A phenylalanine stands out from a helix of the target, a phosphate ABC transporter substrate-binding protein from Pseudoalteromonas, and a 76-residue helical minibinder closes around its ring. The structures here are models, and every verdict on binding is a prediction computed from them rather than a measurement.

Target sequence: MLRASLFLLLLFSALAQAQQDIVVIVNKTNPTDALSHKAVVDMFMGKYLAFPDGSMAQTYDYQKDSQIRSTFLSAITGRSINQINAYWSRVRFSGKVSPPQIFPDVMTVLDKVAHTANAVAYVPAHTVTAQVKVVYTIAQ

Starting binder sequence: MEERFRELARSPNFRRYFIRMIRFLIENPEIIEDPEFLIEFFEFFVRYVYIADQTGSEDAAFDAFYDDFFGDDDED

Folding the sequences together gives this model.
């Protein structure tokens, strides 16, 4: 009977989605091994730019029209990209937050994180190299 | 809500924030062009100015907005 094989195929189909995961990375030498969801939101939305040891973080981001930015920011905040862009408009009115540093692509971000001890950024999981360390994975 | 807005509108500080808002909207017209953006921005503005006026702190006003937007302890 093929019933067990069909069940396993359905399980593997559900697990295949993980290959598209986005991860938060830091420099390999950063003592931080994990960030909470709240810490990730606070860092990338500009509220609190420090690692758990109190050291200052440098956040990296992508251009406004980037698909990885839209996917990541919506996933961690639960907001649409339109709501997130509206958030930044209100932040601009308030004048209270410094925006993250913008880079054009994932390879540039990986290089910058590899050479900057206090950098924090996000990239597709399959692009991770030995020079960076994963501290958070997008939960689906 | 109506009574709070009427009290706020009489404050001299509200006029300064209102002028600042008008200048900001001129520089950011996309907020006006979408009715949902405009409604949400006006709701944000009224609350922001109310807290800033009551506390003397725009930092407190921003913190209240941030906590509302992201929900810091919201358990199901």
């Amino acid at each position: 009977m093929l019933r067990a094989s069909l069940f396993l195929l359905l399980l593997f189909s559900a697990l295949a989605q993980a290959q598209q995961d986005i991860v938060v990375i830091v420099n390999k030498t950063n003592p931080t091994d994990a960030l909470s969801h709240k810490a990730v939101v606070d860092m990338f939305m500009g509220k609190y730019l420090a690692f758990p040891d109190g050291s200052m973080a440098q956040t990296y981001d992508y251009q406004k029209d980037s698909q990885i930015r839209s996917t990541f920011l919506s996933a961690i905040t639960g907001r649409s990209i339109n709501q997130i862009n509206a958030y930044w408009s209100r932040v601009r009115f308030s004048g209270k937050v410094s925006p993250p540093q913008i880079f054009p692509d994932v390879m540039t971000v990986l290089d910058k994180v590899a050479h900057t001890a206090n950098a924090v950024a996000y990239v597709p999981a399959h692009t991770v190299t030995a020079q960076v360390k994963v501290v958070y994975t997008i939960a689906q | 809500m109506e009574e709070r807005f009427r009290e706020l509108a009489r404050s001299p500080n509200f006029r300064r924030y209102f002028i600042r808002m008008i200048r900001f909207l001129i520089e950011n017209p996309e907020i006006i062009e979408d009715p949902e953006f405009l409604i949400e921005f006006f709701e944000f503005f009224v609350r922001y100015v109310y807290i800033a006026d009551q506390t003397g702190s725009e930092d407190a006003a921003f913190d209240a907005f941030y906590d509302d937007f992201f929900g810091d302890d919201d358990e199901d």

That phenylalanine is target F93, surrounded by aromatic side chains from the binder's second and fourth helices. The binder's fifth helix lies along target Y87, and binder carboxylates pair with target K47, R90, R92 and K96. All substitutions are in the binder. Each mutant is built from and compared with the working design, the best one so far.

Problem: Describe the predicted binding consequence of F65E.

Solution: Improvement. F65, in the fifth helix, rests against target Y87 and R90. Glutamate gives up that packing and forms a salt bridge with R90, so charge pairing appears to be worth more here than the phenyl ring. F65E enters the working design.

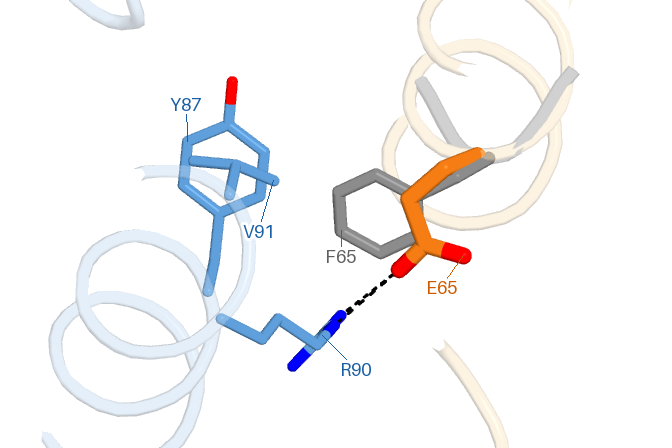
F65E beside target Y87, R90 and V91, with the old side chain gray, the new one orange and target residues blue. Here and below, any dashes link polar atoms that lie close in one sampled model; a bond that most other predictions lack is treated as absent in the text.

Problem: What happens to predicted binding in the E65Y mutant?

Solution: It likely stays put. Tyrosine replaces the salt bridge with a hydrogen bond to target R90 and packs against Y87, R90 and V91. Elsewhere, binder F37 leaves target A86, and binder Y66 stops packing on target D42. Gains and losses seem to balance, and E65 stays.

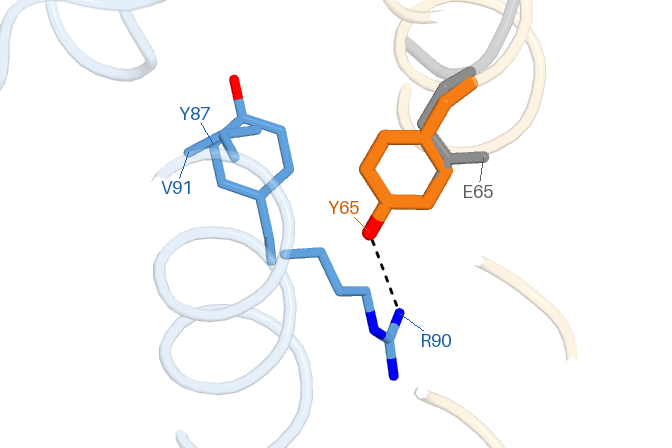
E65Y with target Y87, R90 and V91.

Problem: If we make F62Y/D63W/Y66H/F69V, do we lose predicted affinity?

Solution: Yes, it falls steeply. All four sit in the fifth helix. Y62 loses target K47 and V97 while reaching S94, and W63 forfeits the salt bridge to K47. H66 hydrogen-bonds to target Y87 but abandons V41, D42 and M45, and the smaller V69 no longer packs on R79 or Q83. The bridge from binder E40 to target R90 also breaks. The damage is too widespread to assign to one substitution, and none is kept.

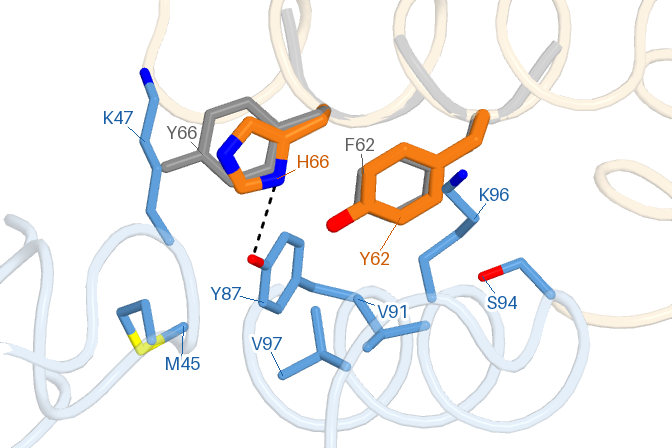
F62Y and Y66H, the old binder laid onto the new pose, with target M45, K47, Y87, V91, S94, K96 and V97.

Problem: Explain what F37N/V49M/E65Y/E75W does to predicted binding.

Solution: It enhances binding in the model. In the fourth helix, N37 only grazes target A86, where F37 packs, but the longer M49 reaches target F93, which valine does not. Y65 again trades its salt bridge for packing and a hydrogen bond to target R90. W75, in the tail, finds target H37 and K38. Since E65Y alone is neutral, the gain probably involves the other substitutions. All four are carried forward.

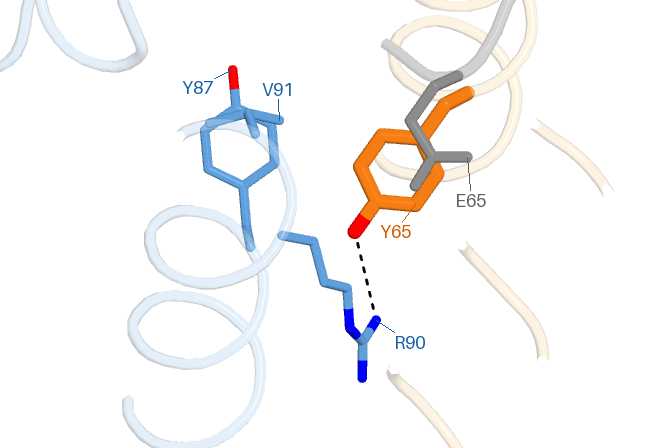
E65Y in the four-substitution mutant, with target Y87, R90 and V91.

Problem: Suppose F45L were present. Would the design be predicted to become a poorer binder?

Solution: Yes, a poorer one. Both side chains touch target F93 from the fourth helix, so the contacts alone do not explain the drop. Leucine is smaller and not aromatic, and may fit the target's ring less snugly. F45 stays.

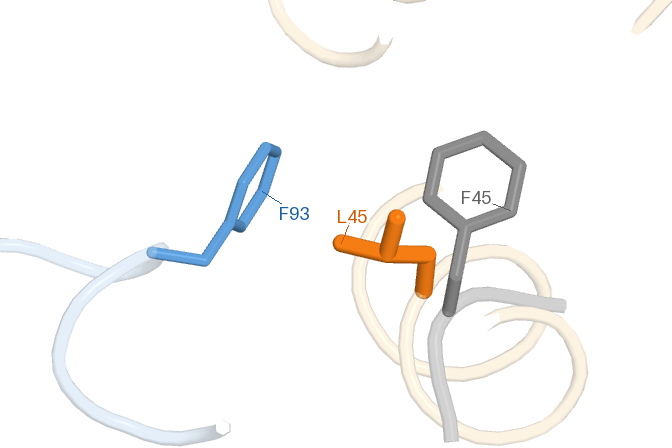
F45L next to target F93.

Problem: Describe the predicted effect of E40Y/M49F/E58K/D67I.

Solution: Decline. Y40 cannot keep glutamate's salt bridge to target R90. F49 still meets target F93, K58 puts a positive charge near target K96, and I67 loses a faint contact with target K47. Despite some new packing elsewhere, binder E30 parts from target R92 and binder Y48 from F93. Stripping acids from a binder that faces so many basic residues is a plausible cause. The working design is unchanged.

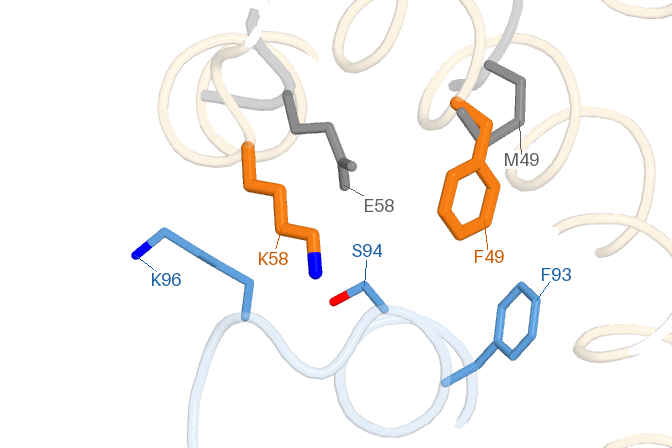
M49F and E58K with target F93, S94 and K96.

Problem: What happens to predicted binding with M21G/Q54E/F69Y?

Solution: It likely goes down a long way. Y69 adds hydrogen bonds to target R90 and the backbone of Q83, while position 54 makes no lasting contact with either side chain. Position 21 only brushes target F93, but glycine there could loosen the second helix and leave a cavity, and binder M49 does lose hold of F93. That explanation is untested, and the mutant is dropped.

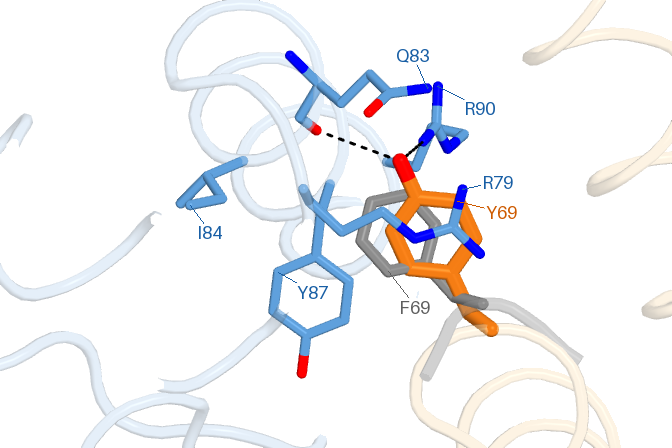
F69Y with target R79, Q83, I84, Y87 and R90.

Problem: If we make A9I/M21F/I31E/F41M, do we lose predicted affinity?

Solution: No, it is about the same. I9 is away from the interface. F21 packs against target F93, E31 turns a glancing contact with target S89 into a hydrogen bond, and M41 keeps phenylalanine's contacts with R90 and F93. Binder F70 gains target V41 as binder Y65 loses target V91. The F93 pocket seems to accept this exchange of large nonpolar side chains, but with no gain, nothing is adopted.

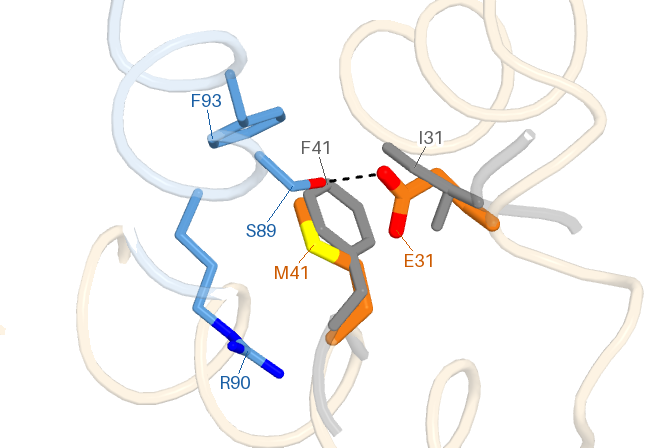
F41M and I31E with target S89, R90 and F93.

Problem: Explain what Y65E does to predicted binding.

Solution: It is expected to impair binding. The tyrosine's packing on target Y87, R90 and V91 and its hydrogen bond vanish, and this time glutamate scarcely reaches R90. Binder E40 also loses its bridge to R90, and binder R47 comes close to that like charge. Glutamate matches tyrosine in the earlier background, so its value evidently depends on the surroundings, perhaps on whether its salt bridge forms. Y65 stays.

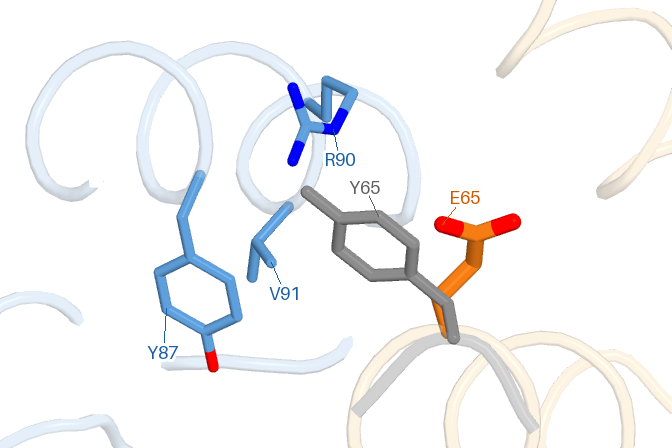
Y65E with target Y87, R90 and V91.

Problem: Suppose R15I were present. Would the design be predicted to bind more poorly?

Solution: No, about as well as before. Position 15 is in the second helix, and neither arginine nor isoleucine makes a lasting contact with the target, which fits the lack of effect. R15 is retained.

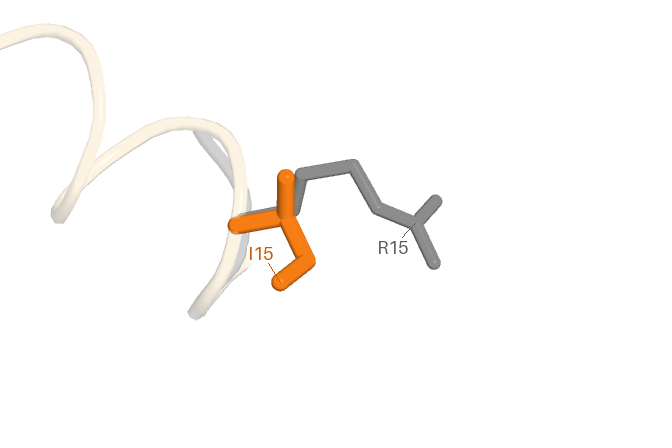
R15I, with no target residue near enough to be drawn.

Problem: Describe the predicted consequence of F44T/Y48N/W75N or two.

Solution: Severe decline. In the working design, F44 covers target R90 and F93, Y48 covers F93 and S94, and W75 lies on H37 and K38. With small polar side chains at all three, the binder has no reliable placement, so new contacts cannot be read. Dismantling one wall of the F93 pocket is a likely cause. The mutant is discarded.

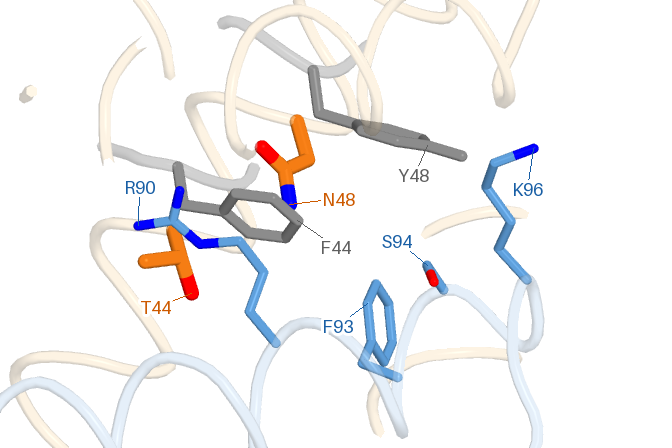
Y48N and F44T with target R90, F93, S94 and K96.

Problem: What happens to predicted binding in the R20T/F41M/D63E mutant?

Solution: It likely drops sharply. T20 still touches target F93 but loses the hydrogen bond that the long arginine makes to its backbone. M41 now contacts only target R90, and E63 preserves the bridge to target K47. Because F41M also appears in a neutral mutant, suspicion falls on R20T, alone or together with it. The working design stands.

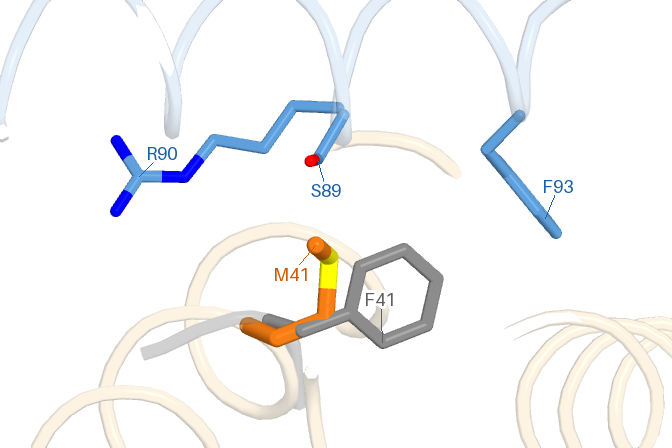
F41M with target S89, R90 and F93.

Problem: If we make E58D/Y65L/F70L, do we lose predicted affinity?

Solution: Yes, it falls. D58, like glutamate, is marginal to the interface. L65 keeps the packing on target Y87, R90 and V91 but has no hydroxyl to bond with R90. L70 leaves target M45 and Y87 for V41 and the backbone of R79, while binder F69 picks up M45, T77 and I84. The rearranged packing apparently fails to make up for the two rings, and none of this is kept.

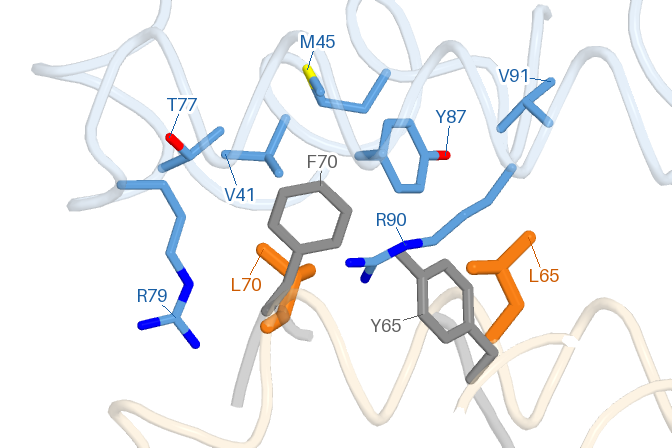
F70L and Y65L with target V41, M45, T77, R79, Y87, R90 and V91.

Problem: Explain what R4L/A60E/F69Y does to predicted binding.

Solution: It strengthens binding in the model. Positions 4 and 60 make no lasting target contact before or after. Y69 loses packing on target Q83 but holds R79 and Y87, and its hydroxyl bonds to R90. Binder D67 gains a bridge to target K47 and binder Y66 packs on D42, though binder Y65 stops packing on R90. F69Y is the most direct candidate, but it is never tested alone, and its poor showing with M21G/Q54E suggests that its companions matter. All three join the working design.

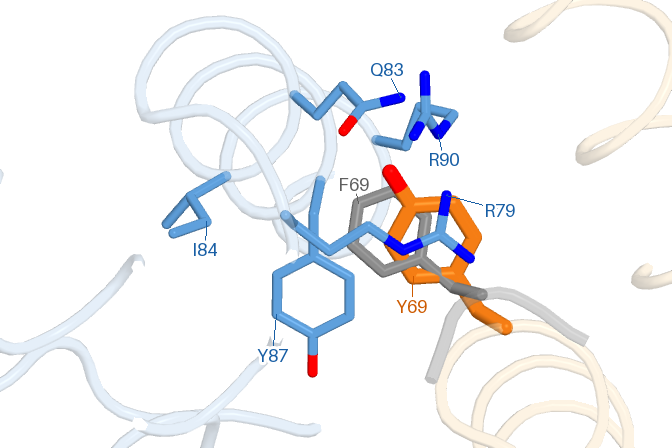
F69Y in the R4L/A60E/F69Y mutant, with target R79, Q83, I84, Y87 and R90.

Problem: Suppose F24M/E40N/E58V/Y66E were present. Would the design be predicted to become a poorer binder?

Solution: Yes, a much poorer one, with no trustworthy pose. The substitutions remove F24's ring from target R92 and F93, E40's charge from R90, and Y66's ring from D42, M45, K47 and Y87; E58 is only peripheral. Glutamate at 66 might also repel target D42. Several anchors go together, so no single one can be blamed. The mutant is set aside.

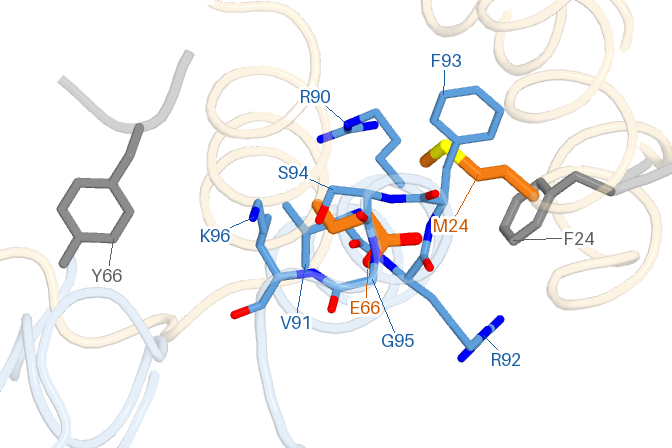
Y66E and F24M, the mutant laid onto the earlier design's pose, with target residues R90 through K96.

Problem: Describe the predicted consequence of E40D/M49G/D72A or two.

Solution: Steep decline. D40 maintains the salt bridge to target R90, and tail position 72 has no steady partner either way. G49 loses methionine's contact with target F93 and may destabilize the fourth helix, making it the likeliest cause. New hydrogen bonds to the backbone of target S94 and Q83 evidently do not compensate. Nothing is carried forward.

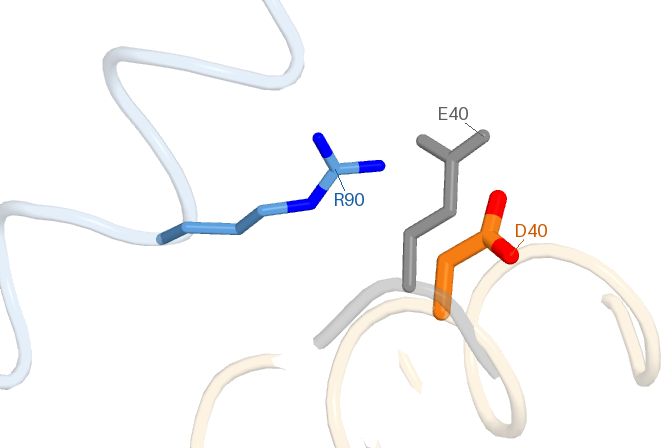
E40D beside target R90.

Problem: What happens to predicted binding with R20P/E40Q/Y48S/D72E?

Solution: It likely plunges, and the model cannot place the binder with confidence. Proline removes R20's hydrogen bond to target F93 and probably distorts the second helix. Q40 lacks the charge that pairs with target R90, and S48 lacks the ring that covers F93 and S94. E72 replaces a residue outside the interface. The working design holds.

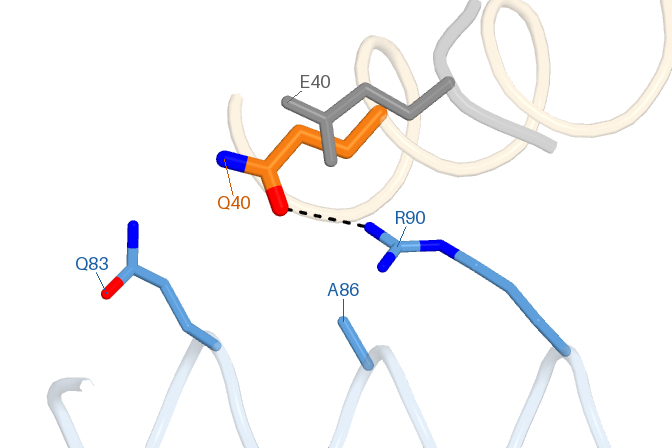
E40Q with target Q83, A86 and R90.

Problem: If we make F41I/F44Y/D76E, do we lose predicted affinity?

Solution: Yes, a great deal. I41 retains target R90 but loses F93. Y44 keeps its packing and adds target V91 and a hydrogen bond to S94, while E76 gives up a light touch on H37 and K38. Binder R20 loses its bond to the F93 backbone, and binder I31 leaves target S89. A disturbed F93 pocket seems to outweigh the additions, and the mutant is not kept.

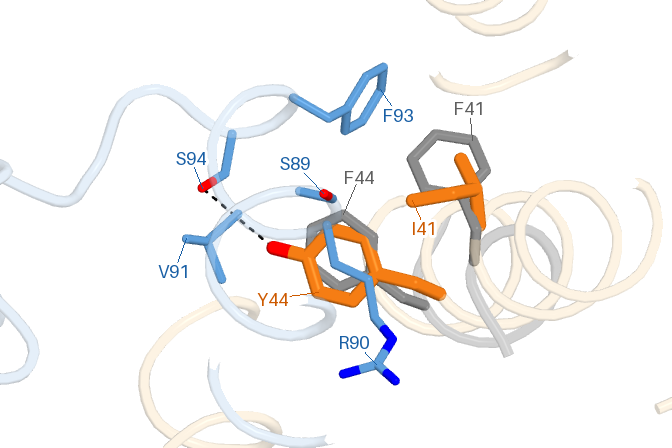
F44Y and F41I with target S89, R90, V91, F93 and S94.

The best design overall is the starting binder with R4L/F37N/V49M/A60E/F65Y/F69Y/E75W. It is predicted to bind far better than the start, with a confidently modelled interface.

Final binder sequence: MEELFRELARSPNFRRYFIRMIRFLIENPEIIEDPENLIEFFEFFVRYMYIADQTGSEDEAFDAYYDDYFGDDDWD

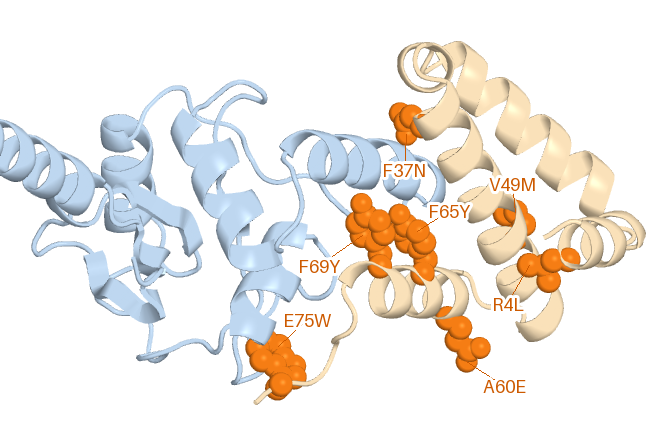
The final complex, with the target pale blue, the binder pale orange and side chains that differ from the start as orange spheres.

The predictions favor enclosing target F93 with large side chains: binder F24, F41, F44, F45, Y48 and M49, with R20 bonding to its backbone. Only F45 among these is tested alone, and there phenylalanine beats leucine. Along the fifth helix they favor aromatics at 62, 65, 66, 69 and 70, covering target M45, Y87 and V91, with tyrosine hydroxyls at 65 and 69 for target R90 and at 66 for target D42.

Around this core, the modelled interface pairs acids with the target's bases: binder E30 with R92, E40 with R90, D59 with K96, and D63 and D67 with K47. The predictions argue against shrinking the side chains around F93, putting glycine or proline in the helices that hold it, and removing the charge at 40, although most of that evidence comes from combined substitutions.